Biochemist: The target is a bacterial cyclase, or possibly one domain of it: MITLRIEHKVSDYDGWKKAFDNDPINRKKSGVKRYRIYRPTDDENYVIIELDFDNIEQAHSTQIALHKLFGMIEGKLVFGGKTKILTMIEITES

The starting antibody Fv, with heavy (HC) and light (LC) chains each numbered sequentially, is: VH: EVQLVQSGAEVKKPGESLKISCKGSGYNFGSTGIGWVRQMPGKGLEWMGYIAPFADVTRYSEKFKVQVTISADKSISTAYLQWSSLKASDTAMYYCARRTVSPSLEAGYNVWGQGTLVTVSS VL: DIVMTQTPLSLSVTPGQPASISCRSSQSVVNIFGINELHWYLQKPGQSPQLLIYEASNRASGVPDRFSGSGSGTDFTLKISRVEAEDVGVYYCMQDLQTPFTFGQGTKVEIK

Predicted starting complex, target first:
Amino acid sequence: MITLRIEHKVSDYDGWKKAFDNDPINRKKSGVKRYRIYRPTDDENYVIIELDFDNIEQAHSTQIALHKLFGMIEGKLVFGGKTKILTMIEITES
Amino acid sequence: EVQLVQSGAEVKKPGESLKISCKGSGYNFGSTGIGWVRQMPGKGLEWMGYIAPFADVTRYSEKFKVQVTISADKSISTAYLQWSSLKASDTAMYYCARRTVSPSLEAGYNVWGQGTLVTVSS
Amino acid sequence: DIVMTQTPLSLSVTPGQPASISCRSSQSVVNIFGINELHWYLQKPGQSPQLLIYEASNRASGVPDRFSGSGSGTDFTLKISRVEAEDVGVYYCMQDLQTPFTFGQGTKVEIK
Repeated sequence: MITLRIEHKVSDYDGWKKAFDNDPINRKKSGVKRYRIYRPTDDENYVIIELDFDNIEQAHSTQIALHKLFGMIEGKLVFGGKTKILTMIEITES
Repeated sequence: EVQLVQSGAEVKKPGESLKISCKGSGYNFGSTGIGWVRQMPGKGLEWMGYIAPFADVTRYSEKFKVQVTISADKSISTAYLQWSSLKASDTAMYYCARRTVSPSLEAGYNVWGQGTLVTVSS
Repeated sequence: DIVMTQTPLSLSVTPGQPASISCRSSQSVVNIFGINELHWYLQKPGQSPQLLIYEASNRASGVPDRFSGSGSGTDFTLKISRVEAEDVGVYYCMQDLQTPFTFGQGTKVEIK
């Protein structure tokens, strides 16, 4: 399981969510199998997104596309976009 | 078929307003950017700005920032370029073009409209 | 602003001969992933521009393999291995690494 983690500030969460839902990267064709959206409990204008992929090549291509997307909207809707590609090392239940 | 179809040629006088259009079809208009490019008679290409309709974000070349307004209406898949007061120096061909971030599509301005000739003379 | 400089500005070529066009940028057009944000367009007489080469070296769909792009950073080259009559027009390079996006001045290619 490969996960692309995305973090950035937003000027307005509801406005950002509409842009996210417009799906400019075409998540399905990009190979995104599922995603999660988080907001820190102490910062309502920060967003963390995790996109899950079956292979690292799709995650890398999506990462490149997202940084181009950040460039189109940086300083207007999104600020300081950061991404990291992750491999799950351990999952444990108590 | 992916297409950008622009509004027809315009003959105007200095001081008049104008709004020209660029209608996209054959793809998801709301998921890509639309740029505007000016070509003065006998001259090269100049980037004017773009709109990202999926986020309602516009950016302008500083040269054009106070000269024109770029907008879009996603409900009819149309981008616009608008002047409030035309000058003779605005006489040019104006192109719209599509730019996407998708890794499955070609980078750069990969689809172009046919152009709109704007003639401003007294 | 990133200034794009093309040489030559005009080129007269005998059919079947090669042609080479240079594009230089005033600063690097490479993004953080090492991708050259440099594209080539052809504007045939009376037509809209069309994408030929994207990201320095990738041919756009339908572009003949006699067209090739190369280079990195600030120096880029478009080559036509064997010029044909349909290749007449003005060739532009463009960067879209940062706004304002900028074009080169254009290179007019004619058949001699």

Structural biologist: All structures and effects on binding here are plausible computed estimates, not measurements.

Biochemist: The first step takes HC Asn28 to Ser in CDR-H1, with HC Phe54 to Arg and Val57 to Asn in CDR-H2. What happens?

Structural biologist: It scores far below the starting design, with no reliable pose. Originally, HC Phe54 rests against target Asn22, Pro24, Leu69 and Met72, and HC Val57 against target Ile73 and Lys76. Polar replacements probably suit this largely hydrophobic patch poorly, though no substitution is isolated.

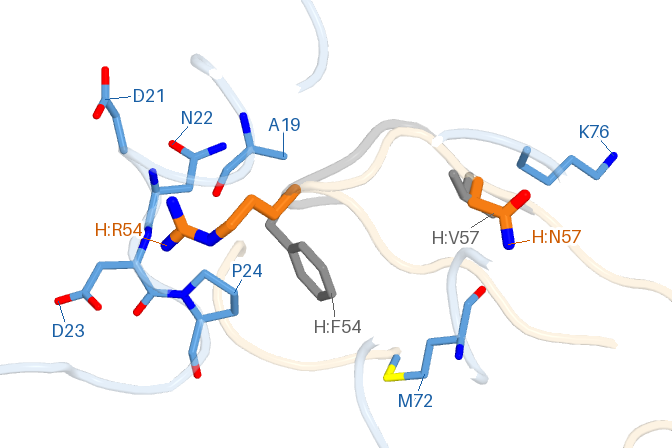
HC Phe54 to Arg and Val57 to Asn, overlaid on the earlier pose, with old side chains gray, new ones orange, and target residues including Pro24, Met72 and Lys76 blue. Here and below, any dashes link polar atoms that lie close in one sampled model; the text counts only contacts that most of the models share.

Biochemist: What about HC Ser31 to Arg, HC Ser102 to Lys and LC Ile35 to Leu?

Structural biologist: That also falls far below the incumbent. HC Ser31 in CDR-H1 and Ser102 in CDR-H3 lie by target Pro24 and Ile25, while LC Ile35 meets target Ile64. Long cationic side chains may crowd the target loop, but the new pose is too uncertain to tell.

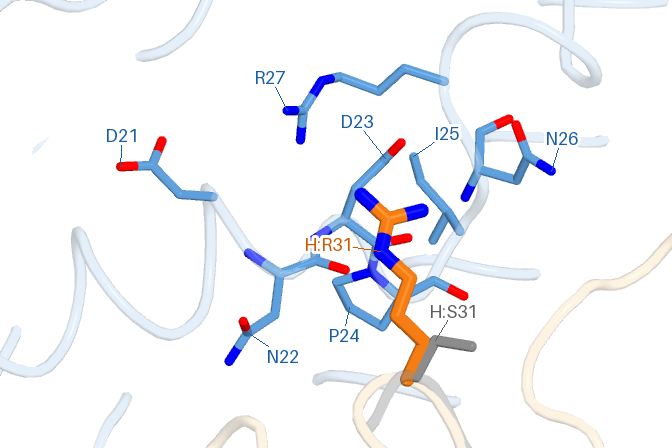
HC Ser31 to Arg, overlaid on the earlier pose near target Asn22, Asp23 and Pro24.

Biochemist: And HC Pro53 to Leu, in CDR-H2?

Structural biologist: It scores far above the start and becomes the incumbent. The leucine only grazes target Asn22, but HC Phe54 trades packing against target Asn22 for Ile73, HC Val101 reaches target Pro24, and HC Ser102 hydrogen-bonds to the backbone of target Ile25. Removing proline's constraint may let the loops settle better.

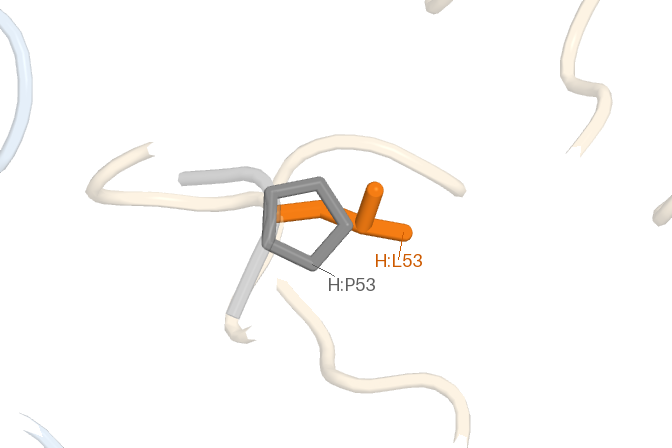
HC Pro53 to Leu, with no target residue near enough to draw.

Biochemist: How does HC Val57 to Trp fare?

Structural biologist: Below the incumbent. Tryptophan touches the same target residues, Ile73 and Lys76, while HC Arg59 loses its hydrogen bond to the backbone of target Met72. The bulk seems to disturb a neighbour without finding new partners.

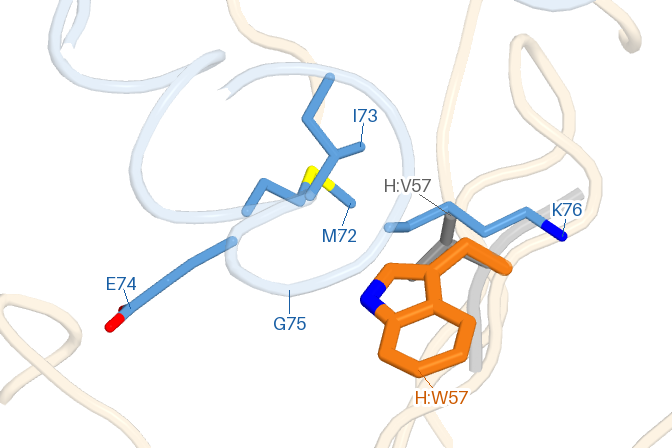
HC Val57 to Trp beside target Met72, Ile73 and Lys76.

Biochemist: What does HC Phe54 to Val do?

Structural biologist: The design scores far below the incumbent. Valine meets target Ala19 and Pro24, but loses Leu69, Met72, Ile73 and the backbone hydrogen bond to Asn22. HC Tyr50, Val101 and Ser102 also lose contacts, suggesting that the ring's reach helps seat the wider interface.

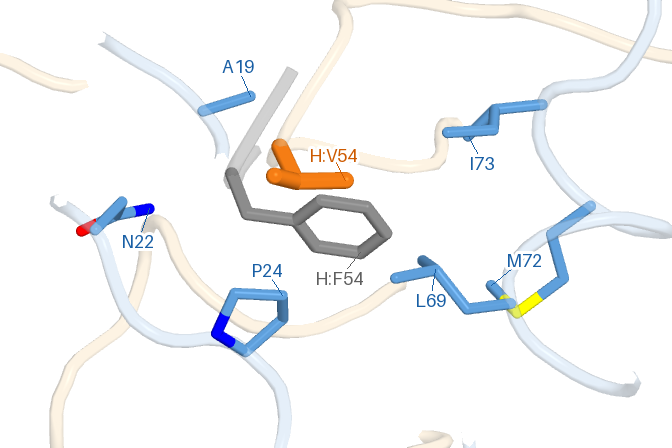
HC Phe54 to Val among target Ala19, Pro24, Leu69 and Ile73.

Biochemist: And HC Asn28 to Leu?

Structural biologist: It scores level with the incumbent and is not kept. Asparagine merely brushes target Asn22 and leucine makes no lasting contact, so the position looks peripheral.

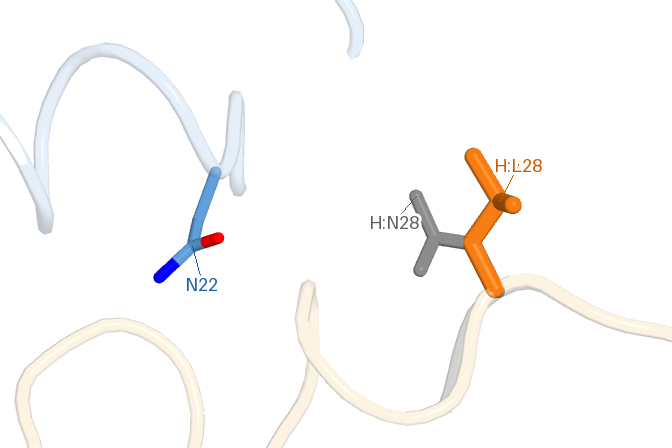
HC Asn28 to Leu near target Asn22.

Biochemist: Suppose HC Ser31 goes to Leu, HC Val101 to Trp and LC Phe33 to Tyr.

Structural biologist: Together they score below the incumbent. The leucine packs against target Asn22, the tryptophan in CDR-H3 exchanges target Pro24 for Met72, and the tyrosine in CDR-L1 adds a hydrogen bond to target Thr83. However, HC Phe54 loses target Met72 and HC Ser102 loses target Ile25. Those losses may outweigh the gains.

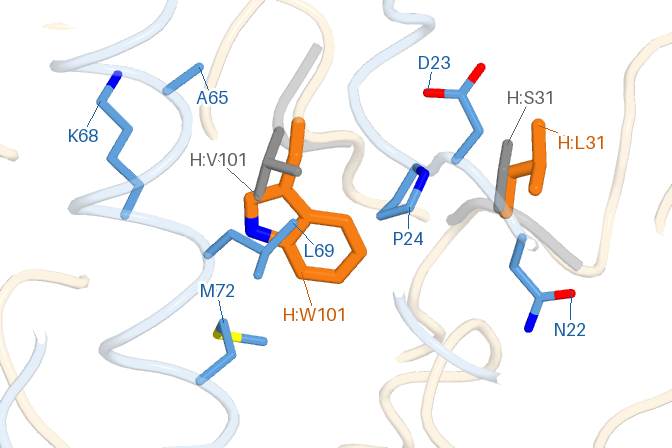
HC Val101 to Trp and Ser31 to Leu with target Asn22, Pro24, Lys68 and Met72.

Biochemist: What of HC Ser104 to Tyr, in CDR-H3?

Structural biologist: About even with the incumbent, so serine stays. Tyrosine keeps the contact with target Lys29 and adds packing and a hydrogen bond to Asn26. HC Ser102 gains a bond to target Pro24, but HC Pro103 leaves target Ile25, perhaps cancelling the benefit.

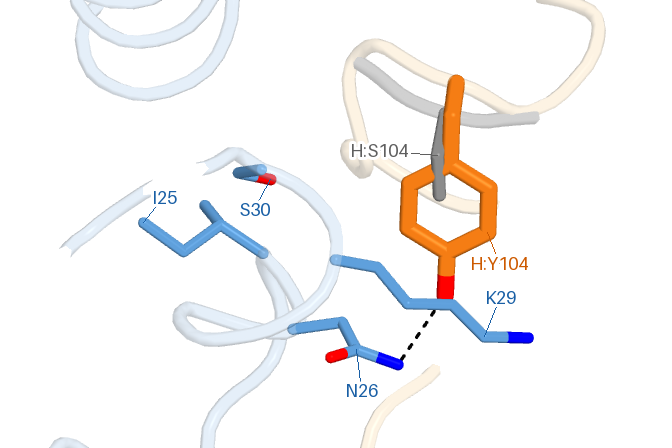
HC Ser104 to Tyr beside target Asn26 and Lys29.

Biochemist: And HC Gly30 to Ala with HC Ser104 to Glu?

Structural biologist: This pair scores above the incumbent, and both carry forward. In CDR-H1, alanine only skims target Asn22, as glycine does. Glutamate makes the same contacts with target Asn26 and Lys29 as tyrosine, while two CDR-H3 contacts with target Ile25 go. Negative charge near the lysine may help, or alanine may steady its loop; this step cannot separate them.

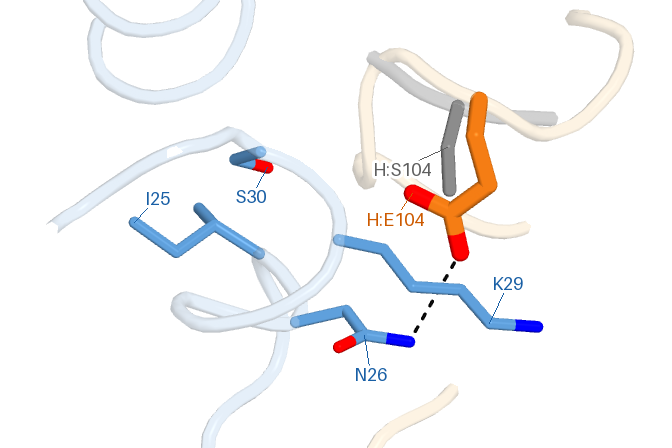
HC Ser104 to Glu beside target Asn26 and Lys29.

Biochemist: Next come HC Arg99 to Val and Ser102 to Ala in CDR-H3, with LC Phe101 to Trp in CDR-L3.

Structural biologist: The trio scores above the incumbent and replaces it. HC Ala102 forms a backbone-to-backbone hydrogen bond with target Pro24. LC Trp101 reaches target Met72, which the smaller ring does not, although HC Phe54 loses that contact. LC Asp96 gains a backbone hydrogen bond to target Lys68, and removing the nearby arginine may ease repulsion with that lysine. HC Ala55 and Pro103 also gain packing. The credit belongs to the combination.

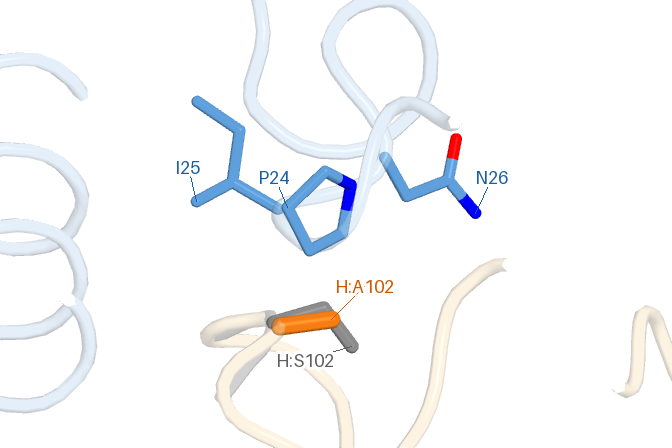
HC Ser102 to Ala alongside target Pro24, Ile25 and Asn26.

Biochemist: How about HC Phe54 to Met, HC Val101 to Ile and LC Asp96 to Glu?

Structural biologist: That scores far below the incumbent, without a trustworthy pose. Methionine lacks the flat ring, and glutamate's extra length could upset the salt bridge from LC Asp96 in CDR-L3 to target Lys68. Both explanations are conjecture.

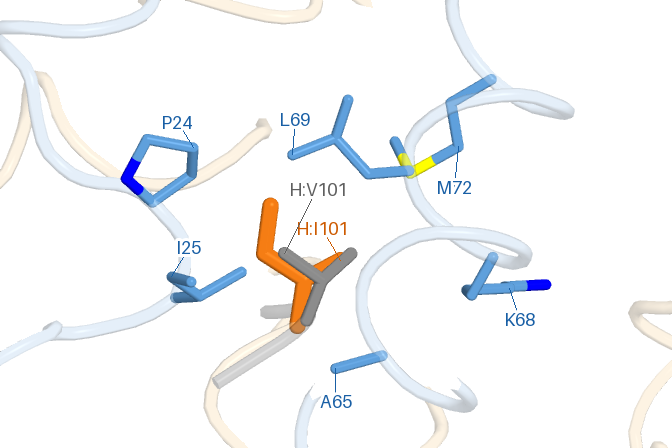
HC Val101 to Ile, overlaid on the earlier pose near target Pro24, Lys68 and Leu69.

Biochemist: And HC Val101 to Ile alone?

Structural biologist: It roughly ties with the incumbent, so valine stays. Isoleucine retains target Pro24, Lys68 and Leu69 and adds Ala65 and Met72, while HC Glu104 loses packing against target Asn26. The previous drop therefore probably involves one or both of the other substitutions.

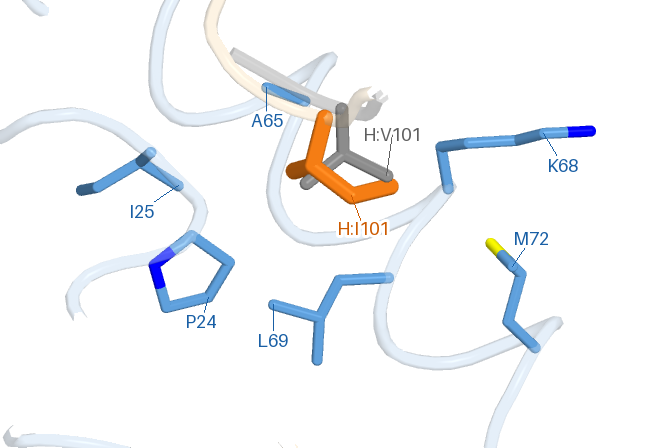
HC Val101 to Ile among target Pro24, Ala65, Leu69 and Met72.

Biochemist: What follows from HC Asn28 to His, Ala55 to Arg and Glu104 to Ser?

Structural biologist: A score far below the incumbent, and no dependable pose. HC Ala55 in CDR-H2 sits against target Ile73, where arginine may not fit, and serine gives up the charge near target Lys29. Their separate effects are unknown.

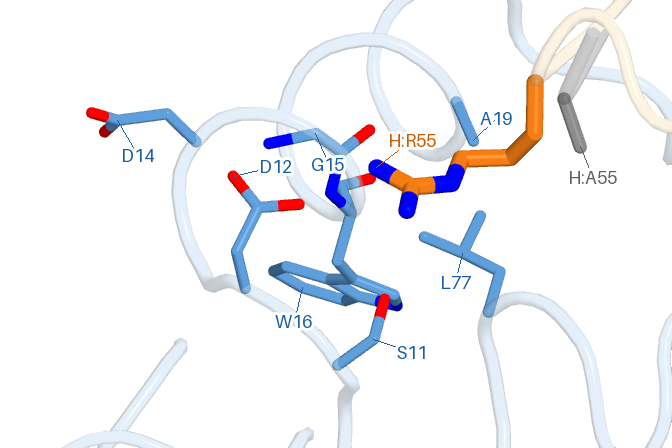
HC Ala55 to Arg, overlaid on the earlier pose near target Trp16, Ala19 and Leu77.

Biochemist: And HC Phe54 to Ile with LC Phe33 to Ile?

Structural biologist: The pair lands far below the incumbent. LC Ile33 still meets target Gln63, Ile64 and His67, but HC Ile54 loses target Leu69, Ile73 and the hydrogen bond to Asn22. HC Ala102 also loses its bond to target Pro24. The resemblance to valine makes HC position 54 the likelier cause.

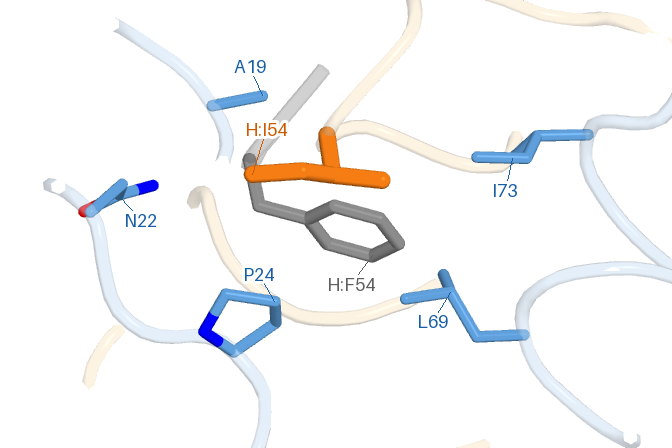
HC Phe54 to Ile among target Asn22, Pro24, Leu69 and Ile73.

Biochemist: What about HC Tyr50 to Trp, HC Val57 to His and LC Phe33 to Ser?

Structural biologist: It scores far below the incumbent. In CDR-H2, tryptophan lacks tyrosine's hydroxyl and loses the hydrogen bond to the backbone of target Met72, while histidine loses target Ile73. The small serine keeps target Ile64 but not Gln63 or His67. Any of these could contribute.

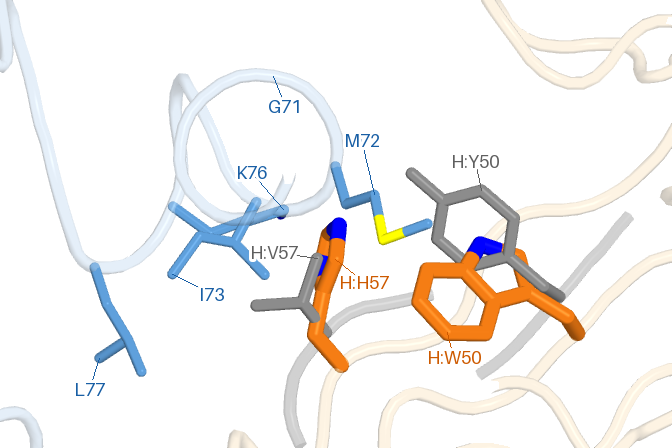
HC Val57 to His and Tyr50 to Trp beside target Met72, Ile73 and Lys76.

Biochemist: Which design is best overall?

Structural biologist: The one combining HC Gly30 to Ala, Pro53 to Leu, Arg99 to Val, Ser102 to Ala and Ser104 to Glu with LC Phe101 to Trp. It scores far above the start, with a confident predicted interface: VH: EVQLVQSGAEVKKPGESLKISCKGSGYNFASTGIGWVRQMPGKGLEWMGYIALFADVTRYSEKFKVQVTISADKSISTAYLQWSSLKASDTAMYYCARVTVAPELEAGYNVWGQGTLVTVSS VL: DIVMTQTPLSLSVTPGQPASISCRSSQSVVNIFGINELHWYLQKPGQSPQLLIYEASNRASGVPDRFSGSGSGTDFTLKISRVEAEDVGVYYCMQDLQTPWTFGQGTKVEIK

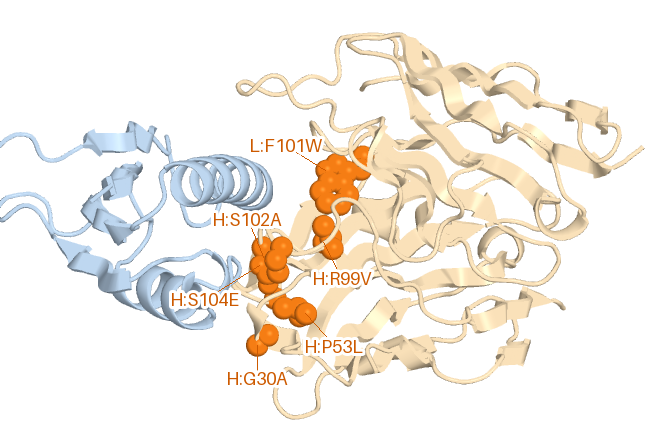
The final complex, with the target pale blue, the binder pale orange and side chains that differ from the start as orange spheres.

Biochemist: So what does this target want from a binder?

Structural biologist: The predictions favor hydrophobic cover over target Pro24, Leu69, Met72 and Ile73: phenylalanine at HC 54, compact side chains at HC 55 and 57, and valine or isoleucine at HC 101. They prefer leucine to proline at HC 53, and retain HC Tyr50 and Arg59 for hydrogen bonds to the target backbone.

LC Ile32, Phe33 and Ile35 cover the target helix around Ile64 and His67, while acidic LC Glu37 and Asp96 pair with target Lys68. HC Ala102 and Glu104 along target Pro24 to Lys29, and LC Trp101 against target Met72, are favored within their combinations.

The predictions argue against replacing HC Phe54 or putting tryptophan at HC 57 and, more tentatively, against adding arginine or lysine at the interface. Extra contacts bring little predicted benefit when they displace existing ones.